# A nanobody against a penicillin-binding protein

Our target is a bacterial protein annotated as containing a penicillin-binding protein transpeptidase domain, and the sequence may be just one domain of it.

Target: MSKSKTFDGVTPSIWECVKATSLKEHGTVYAPPGANSGTAKTSTIVGEVLLEFNFNPTSNSVAYTIIKKPGLASESQIWKGIESTIKGCSKK

Starting nanobody: EVQLLESGGGEVQPGGSLRLSCAASGFTVFNKWLSWYRQAPGKQREWVSTIDFLDGTAYAESVKGRFTISRDNAKNTLYLQMSSLRAEDTAVYYCAKLNLAERGPVPRLPADYWGQGTLVTVKP

Here is the predicted structure of the unmutated complex.
């Protein structure tokens, strides 16, 4: 069973900021480019974090599912990281 | 504005210990890729240690087992705990905030922002 979490309050402009910020801050690559659903892949020192994402611009929400992570990596730290990026992007 | 301010450097005898601090402002240290580098007189800046956004750590071979990188999210500060110091560890130590949009070999990724440095002198 995959672990999933949905974040609300993510407008299209906030979503673009989230993708750009996560690339710069974490090295996260969203694919396909410009798509509202796909994968978000991030390398770490000890392995890879692979998320599936689904951004809904009508409901202003994005759902993530953890597909792959290093065994000792904290799921809660992944979710808190996404939340922090969204909050930073929401300040405008 | 992003700022990084190192402190904790000084003179120490061989075998001694120091803890370096890097106080961050303009961003949170939580879930960031951060590094320590050092530069000895007449040498190129060299990578010392990196902490990734999930608290994974890596160290240069020359410091493994002697240095520990960590962060304190409440104080918004990155640390480098140095022990068993040797004369070869004498250098100006810099903390760095990495830019992962730039490609480079992990764990030595390019940095956007650097501190001013703090001098560590290990007496002969």
């Amino acid at each position: 069973m995959s672990k999933s979490k949905t974040f609300d309050g993510v407008t299209p402009s906030i979503w673009e900021c989230v993708k750009a910020t996560s690339l710069k801050e974490h090295g996260t690559v969203y694919a396909p480019p410009g798509a509202n659903s796909g994968t978000a892949k991030t390398s770490t020192i000890v392995g890879e974090v692979l998320l599936e994402f689904n951004f809904n611009p009508t409901s202003n929400s994005v759902a993530y599912t953890i597909i792959k992570k290093p065994g000792l990596a904290s799921e809660s730290q992944i979710w808190k990281g996404i939340e922090s990026t969204i909050k930073g992007c929401s300040k405008k | 504005e992003v700022q990084l301010l190192e402190s904790g450097g000084g003179e120490v005898q061989p075998g001694g210990s120091l803890r370096l601090s890097c106080a961050a402002s303009g961003f949170t240290v939580f879930n960031k890729w951060l590094s320590w580098y050092r530069q000895a007189p007449g040498k190129q800046r060299e990578w010392v240690s990196t902490i990734d956004f999930l608290d994974g750590t890596a160290y240069a071979e020359s410091v493994k087992g002697r240095f520990t990188i960590s962060r304190d999210n409440a104080k918004n500060t990155l640390y480098l705990q140095m022990s068993s110091l040797r004369a070869e560890d004498t250098a100006v130590y810099y903390c760095a905030k990495l830019n992962l949009a730039e490609r480079g070999p992990v764990p030595r990724l390019p940095a956007d922002y650097w501190g001013q440095g703090t001098l560590v002198t290990v007496k002969p």

We number each chain sequentially, without an antibody scheme. The site takes in a helix ending in the target's K24, E25 and H26, a strand and loop around T42, T44 and I45, and another helix carrying Q77, I78 and G81. The binder's CDR3 meets the first helix, while CDR1 and CDR2 spread across the site. All structures and binding effects here are computed, and would need confirming by experiment.

Each round mutates the best binder so far, which we call the template.

## The loops facing the helices

We begin with F30->V, N31->F, L54->D and A58->K. On the target, F30 rests against Q77, K80 and G81, N31 hydrogen-bonds to H26 and G81, L54 touches Q77 and I78, and A58 touches I45. The variant is predicted to bind far worse, and we leave it behind. It has no reliable pose. Putting charges at nonpolar packing positions may contribute, but we cannot single out a mutation.

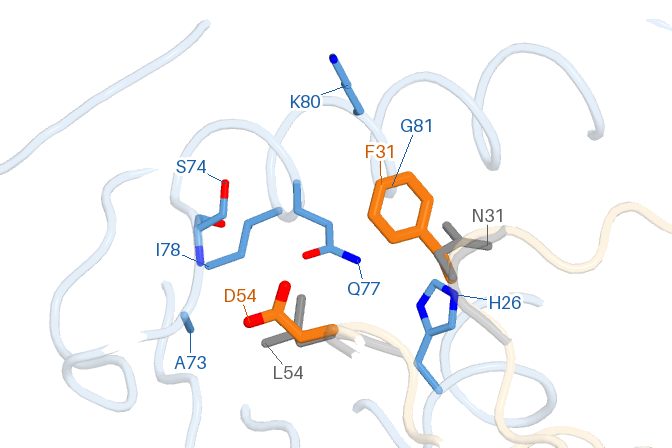
N31->F and L54->D are overlaid on the template's pose, with old side chains gray, new ones orange, and target residues including H26, Q77 and I78 blue. In every panel, a dashed line is a polar contact in that particular model; the text goes by what most predictions agree on, which may be fewer bonds.

Next come N31->G, N99->D, L100->A and A111->P. N31 bonds to the target's H26 and G81, and N99 touches its K24. L100 makes a backbone hydrogen bond with that lysine and covers target residues E25 to G27, while A111 has no steady partner. The set is predicted to be deleterious, so the template stays. Lost packing is a possible cause, though the pose is too uncertain to tell.

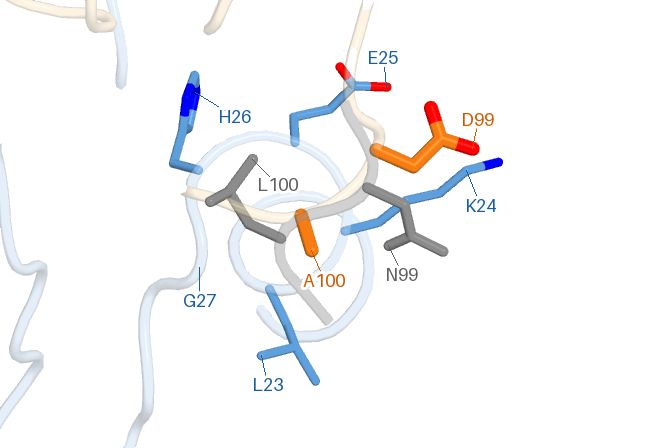
L100->A and N99->D appear beside target residues L23 to G27.

Now take Y113->F, at a CDR3 position with no lasting target contact. This is predicted to be neutral, and we keep tyrosine. Phenylalanine also stays out of contact, although the binder's A101 gains a contact with the target's K24. The hydroxyl apparently matters little.

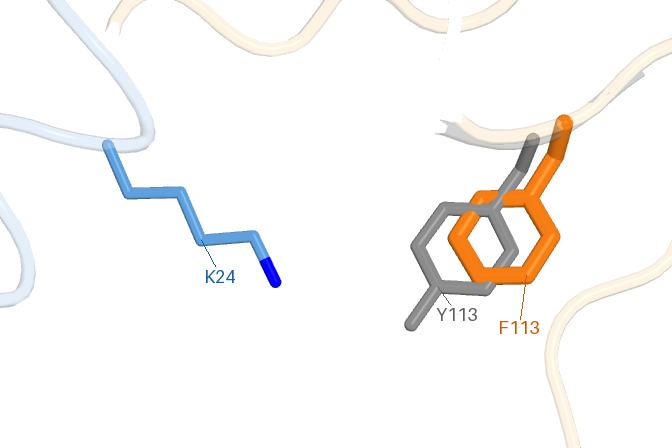
Y113->F is shown with the target's K24.

## Around the target's I45 loop

In CDR2, G56->F replaces a glycine that only grazes the target's I45. The mutation is predicted to boost binding greatly, and it enters the template. The ring lies against the target's V46, P70, L72 and A73. These are all nonpolar, so the likely gain is burial of a hydrophobic patch that glycine cannot reach.

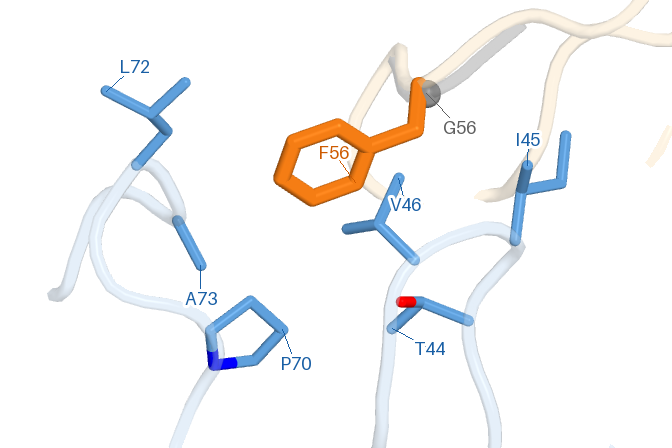
G56->F is shown with target residues I45, V46, P70, L72 and A73.

The next round combines W33->T, D52->F, F53->Q and D55->R. W33 and D52 sit against the target's T44 and I45, with D52 bonding to the I45 backbone. F53 touches the target's H26, T42 and T44, and both its backbone and D55 bond to target Q77. By the model, this variant is far less likely to bind, and we drop it. No dependable pose emerges, plausibly because aromatic packing and hydrogen-bonding groups are disturbed together.

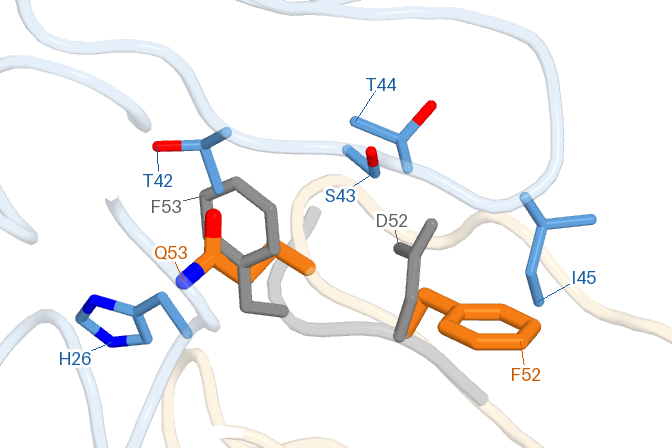
F53->Q and D52->F are overlaid on the template's pose near target residues H26, T42, T44 and I45.

What about P107->I, where a CDR3 proline leans on the target's I45? Predicted binding is essentially unchanged, so proline stays. Isoleucine touches the same residue, suggesting that one nonpolar side chain simply stands in for another.

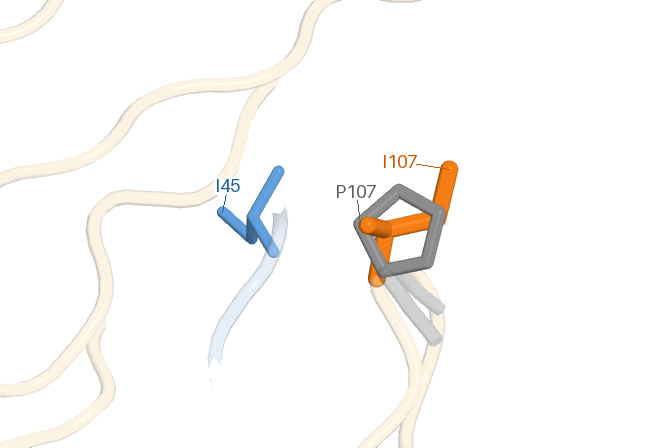
P107->I appears beside the target's I45.

## CDR2 and CDR3 across the site

Consider L54->T, K97->N, L100->Y and A101->D. L54 contacts the target's Q77 and I78, and K97 forms a salt bridge with its E25. L100 lies along target residues K24 to G27, and A101 brushes L23 and K24. The combination is far inferior by the score and is discarded. We have no trustworthy pose, but removing a positive charge and adding a negative one near the target's E25 could be unfavorable.

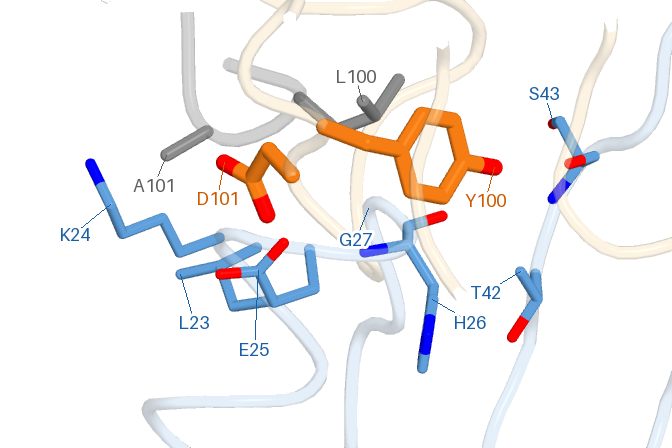
L100->Y and A101->D are overlaid on the template's pose beside target residues L23 to G27.

With F56->S, we replace the ring that covers the target's V46, P70, L72 and A73. This is predicted to diminish binding sharply, so phenylalanine remains. Serine reaches only the target's I45 and V46, and the salt bridge from binder D112 to target K24 disappears too. A small polar side chain presumably leaves most of the hydrophobic patch uncovered.

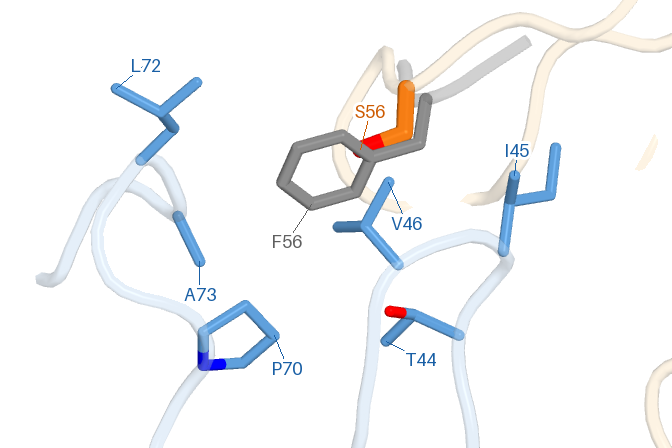
F56->S is shown with target residues I45, V46, P70, L72 and A73.

L54->I swaps the leucine against the target's Q77 and I78 for its isomer. The variant is predicted to bind worse, and we keep leucine. Isoleucine still touches the target's Q77 but trades I78 for T44. Shape seems to matter here, since branching closer to the backbone may fit the helix less well.

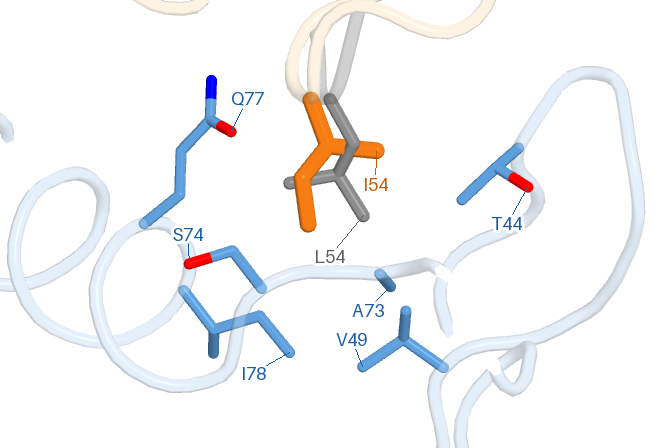
L54->I appears among target residues T44, Q77 and I78.

Now we combine K32->I, L100->F, A101->V and P107->A. K32 touches the target's E25, L100 spans its K24 to G27, A101 skims its L23 and K24, and P107 meets its I45. The result is inferior by the score, and the template stands. F100 keeps the backbone bond, but I32 makes only glancing contact, and V101 and A107 make no steady ones. Elsewhere, the binder's W33 and L54 gain contacts, while F30 loses target G81 and F56 loses target P70. The losses may outweigh the gains.

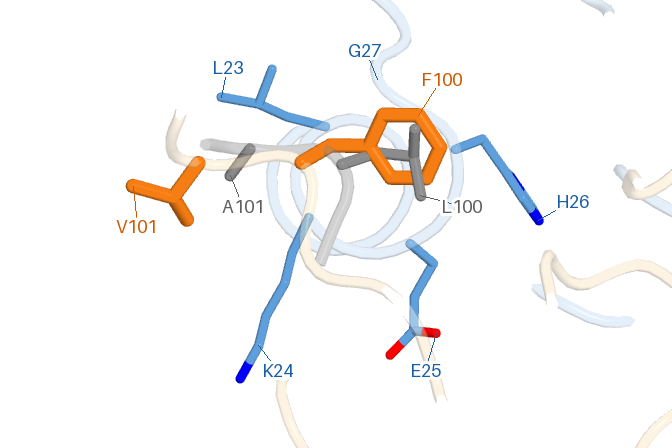
L100->F and A101->V are shown along target residues L23 to G27.

## CDR1 and CDR3 near the target's K24 to H26

Here is N31->G alone, at a CDR1 residue whose backbone bonds to the target's H26. It is predicted to be deleterious, so asparagine stays. That bond survives, and the contacts therefore don't explain the result. Glycine may make the loop too flexible, or give up a useful side chain near the target's G81.

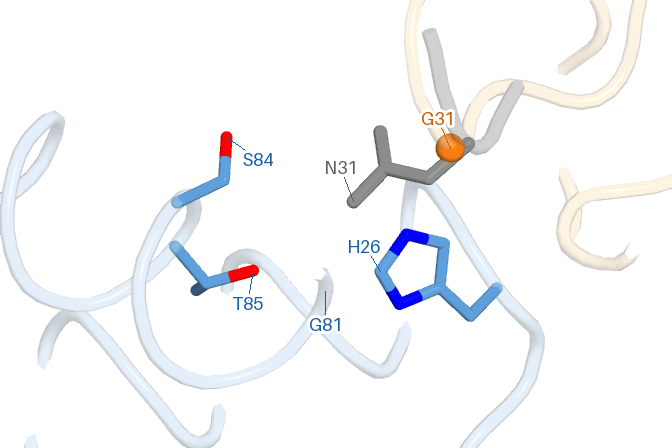
N31->G is shown with target residues H26, G81 and S84.

P107->K puts a charge in place of the proline resting on the target's I45. The mutation is predicted to be beneficial, and we carry it forward. Lysine itself finds no steady target partner, but the binder's K32 gains a salt bridge with target E25, and N99 settles against target K24. Since isoleucine here made no difference, the effect may be an indirect one of charge, beyond simply removing proline.

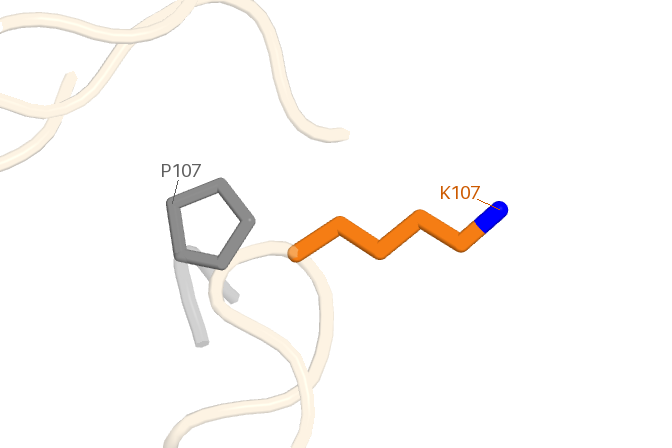
P107->K is shown with the earlier binder laid onto the variant's pose.

Next, N99->S shortens the side chain lying against the target's K24. The model finds it about as likely to bind, and we retain asparagine. Serine only brushes that lysine, which suggests that close packing from this position contributes little.

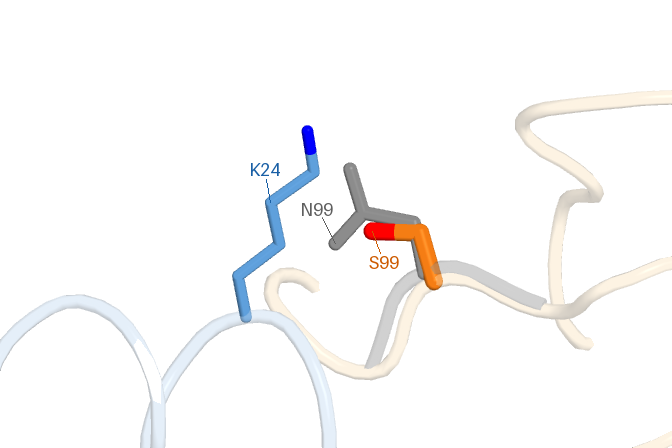
N99->S appears beside the target's K24.

## From the target's strand to its flanking helices

This round brings D52->L, L54->D, T57->L and L100->I. D52 touches the target's T44 and bonds to its I45 backbone, L54 meets its Q77 and I78, and T57 grazes I45. L100 bonds to target K24 and touches E25 and H26. Together they are predicted to diminish binding greatly, and none is kept. The variant cannot be placed reliably. Losing aspartate's hydrogen bond and putting a charge at 54 are both plausible costs.

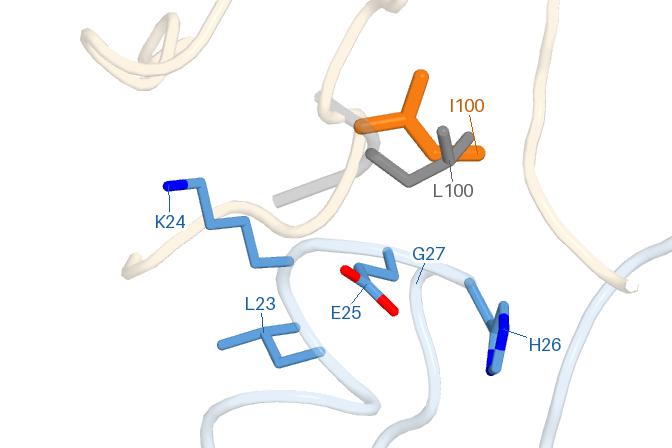
L100->I is overlaid on the template's pose near target residues L23 to G27.

Now take F53->L, N99->S, L100->A and P110->K. F53 contacts the target's H26, T42 and T44, with a backbone bond to its Q77. N99 touches target K24, L100 runs along K24 to H26, and P110 has no steady contact. This variant is predicted to bind better and becomes the template.

L53 keeps the target's H26 and T42, and S99 and A100 both touch its K24, with alanine preserving the backbone bond. K110 stays out of contact, and the binder's F56 loses target P70. These contacts don't explain the gain, and no single mutation can take the credit. Notice that L100->A also appeared in a losing set, so a group's outcome need not apply to each member.

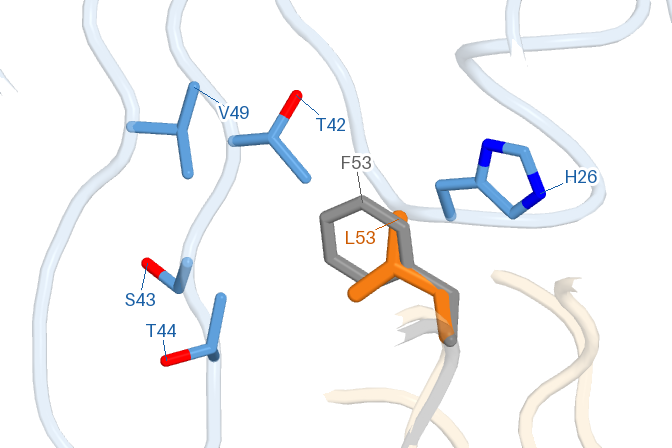
F53->L is shown with target residues H26, T42 and T44.

F56->G removes the side chain now lying on the target's V46, L72 and A73. By the model, the variant is less likely to bind, and we keep the ring. Glycine again only grazes the target's I45, so covering the hydrophobic patch appears to matter in this template too.

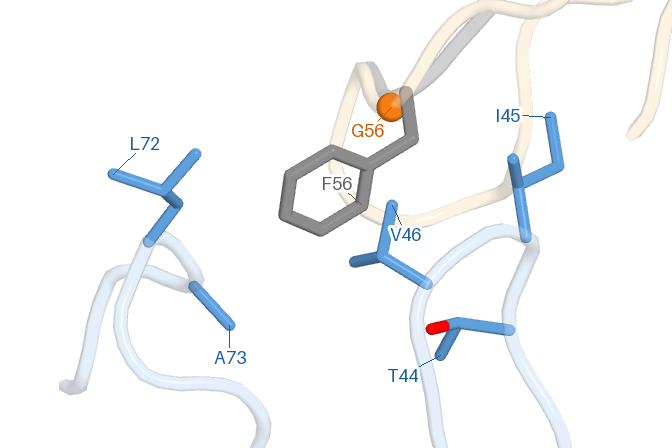
F56->G appears with target residues I45, V46, L72 and A73.

A100->M lengthens the alanine that touches the target's K24 and bonds to its backbone. The mutation is predicted to be neutral, so alanine stays. Methionine keeps the bond and also reaches the target's L23 and G27. Perhaps the extra packing only repays the cost of ordering a flexible side chain.

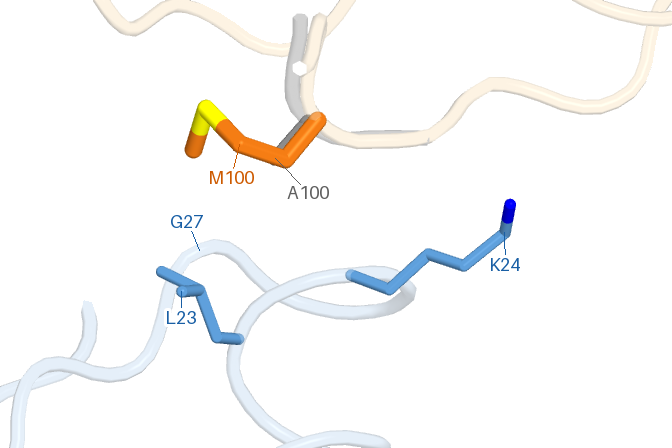
A100->M is shown with target residues L23, K24 and G27.

## The whole interface

The best design carries F53->L, G56->F, N99->S, L100->A, P107->K and P110->K. It is predicted to bind far better than the start, with a confidently modelled interface.

Final nanobody: EVQLLESGGGEVQPGGSLRLSCAASGFTVFNKWLSWYRQAPGKQREWVSTIDLLDFTAYAESVKGRFTISRDNAKNTLYLQMSSLRAEDTAVYYCAKLSAAERGPVKRLKADYWGQGTLVTVKP

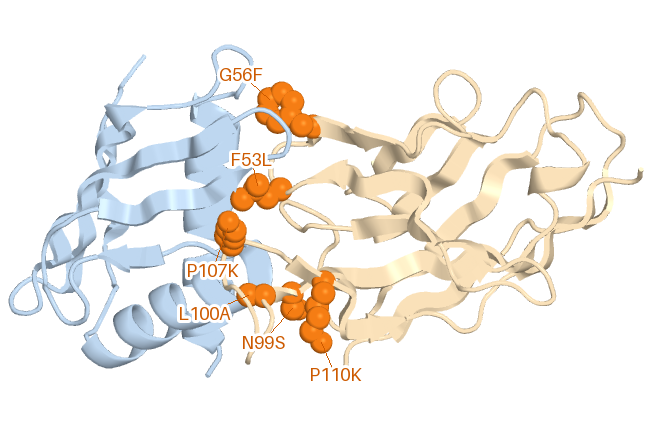
The final complex shows the target in pale blue and the binder in pale orange, with side chains that differ from the start as orange spheres.

So what does this target want? Most clearly, the predictions favor a large hydrophobic side chain at binder position 56, where phenylalanine covers the target's V46, L72 and A73. They prefer leucine to isoleucine at 54, asparagine to glycine at 31, and lysine to proline at 107. At 100, alanine is enough to keep the backbone bond to target K24, and leucine serves at 53.

The favored design also keeps the aromatic F30 and W33, the hydrogen-bonding D52 and D55, and salt bridges from K97 to target E25 and from E102 and D112 to target K24, though none of these residues is tested alone. The predictions argue against glycine or serine at 56, and for caution in replacing several contact residues at once, which usually lowers modelled binding here.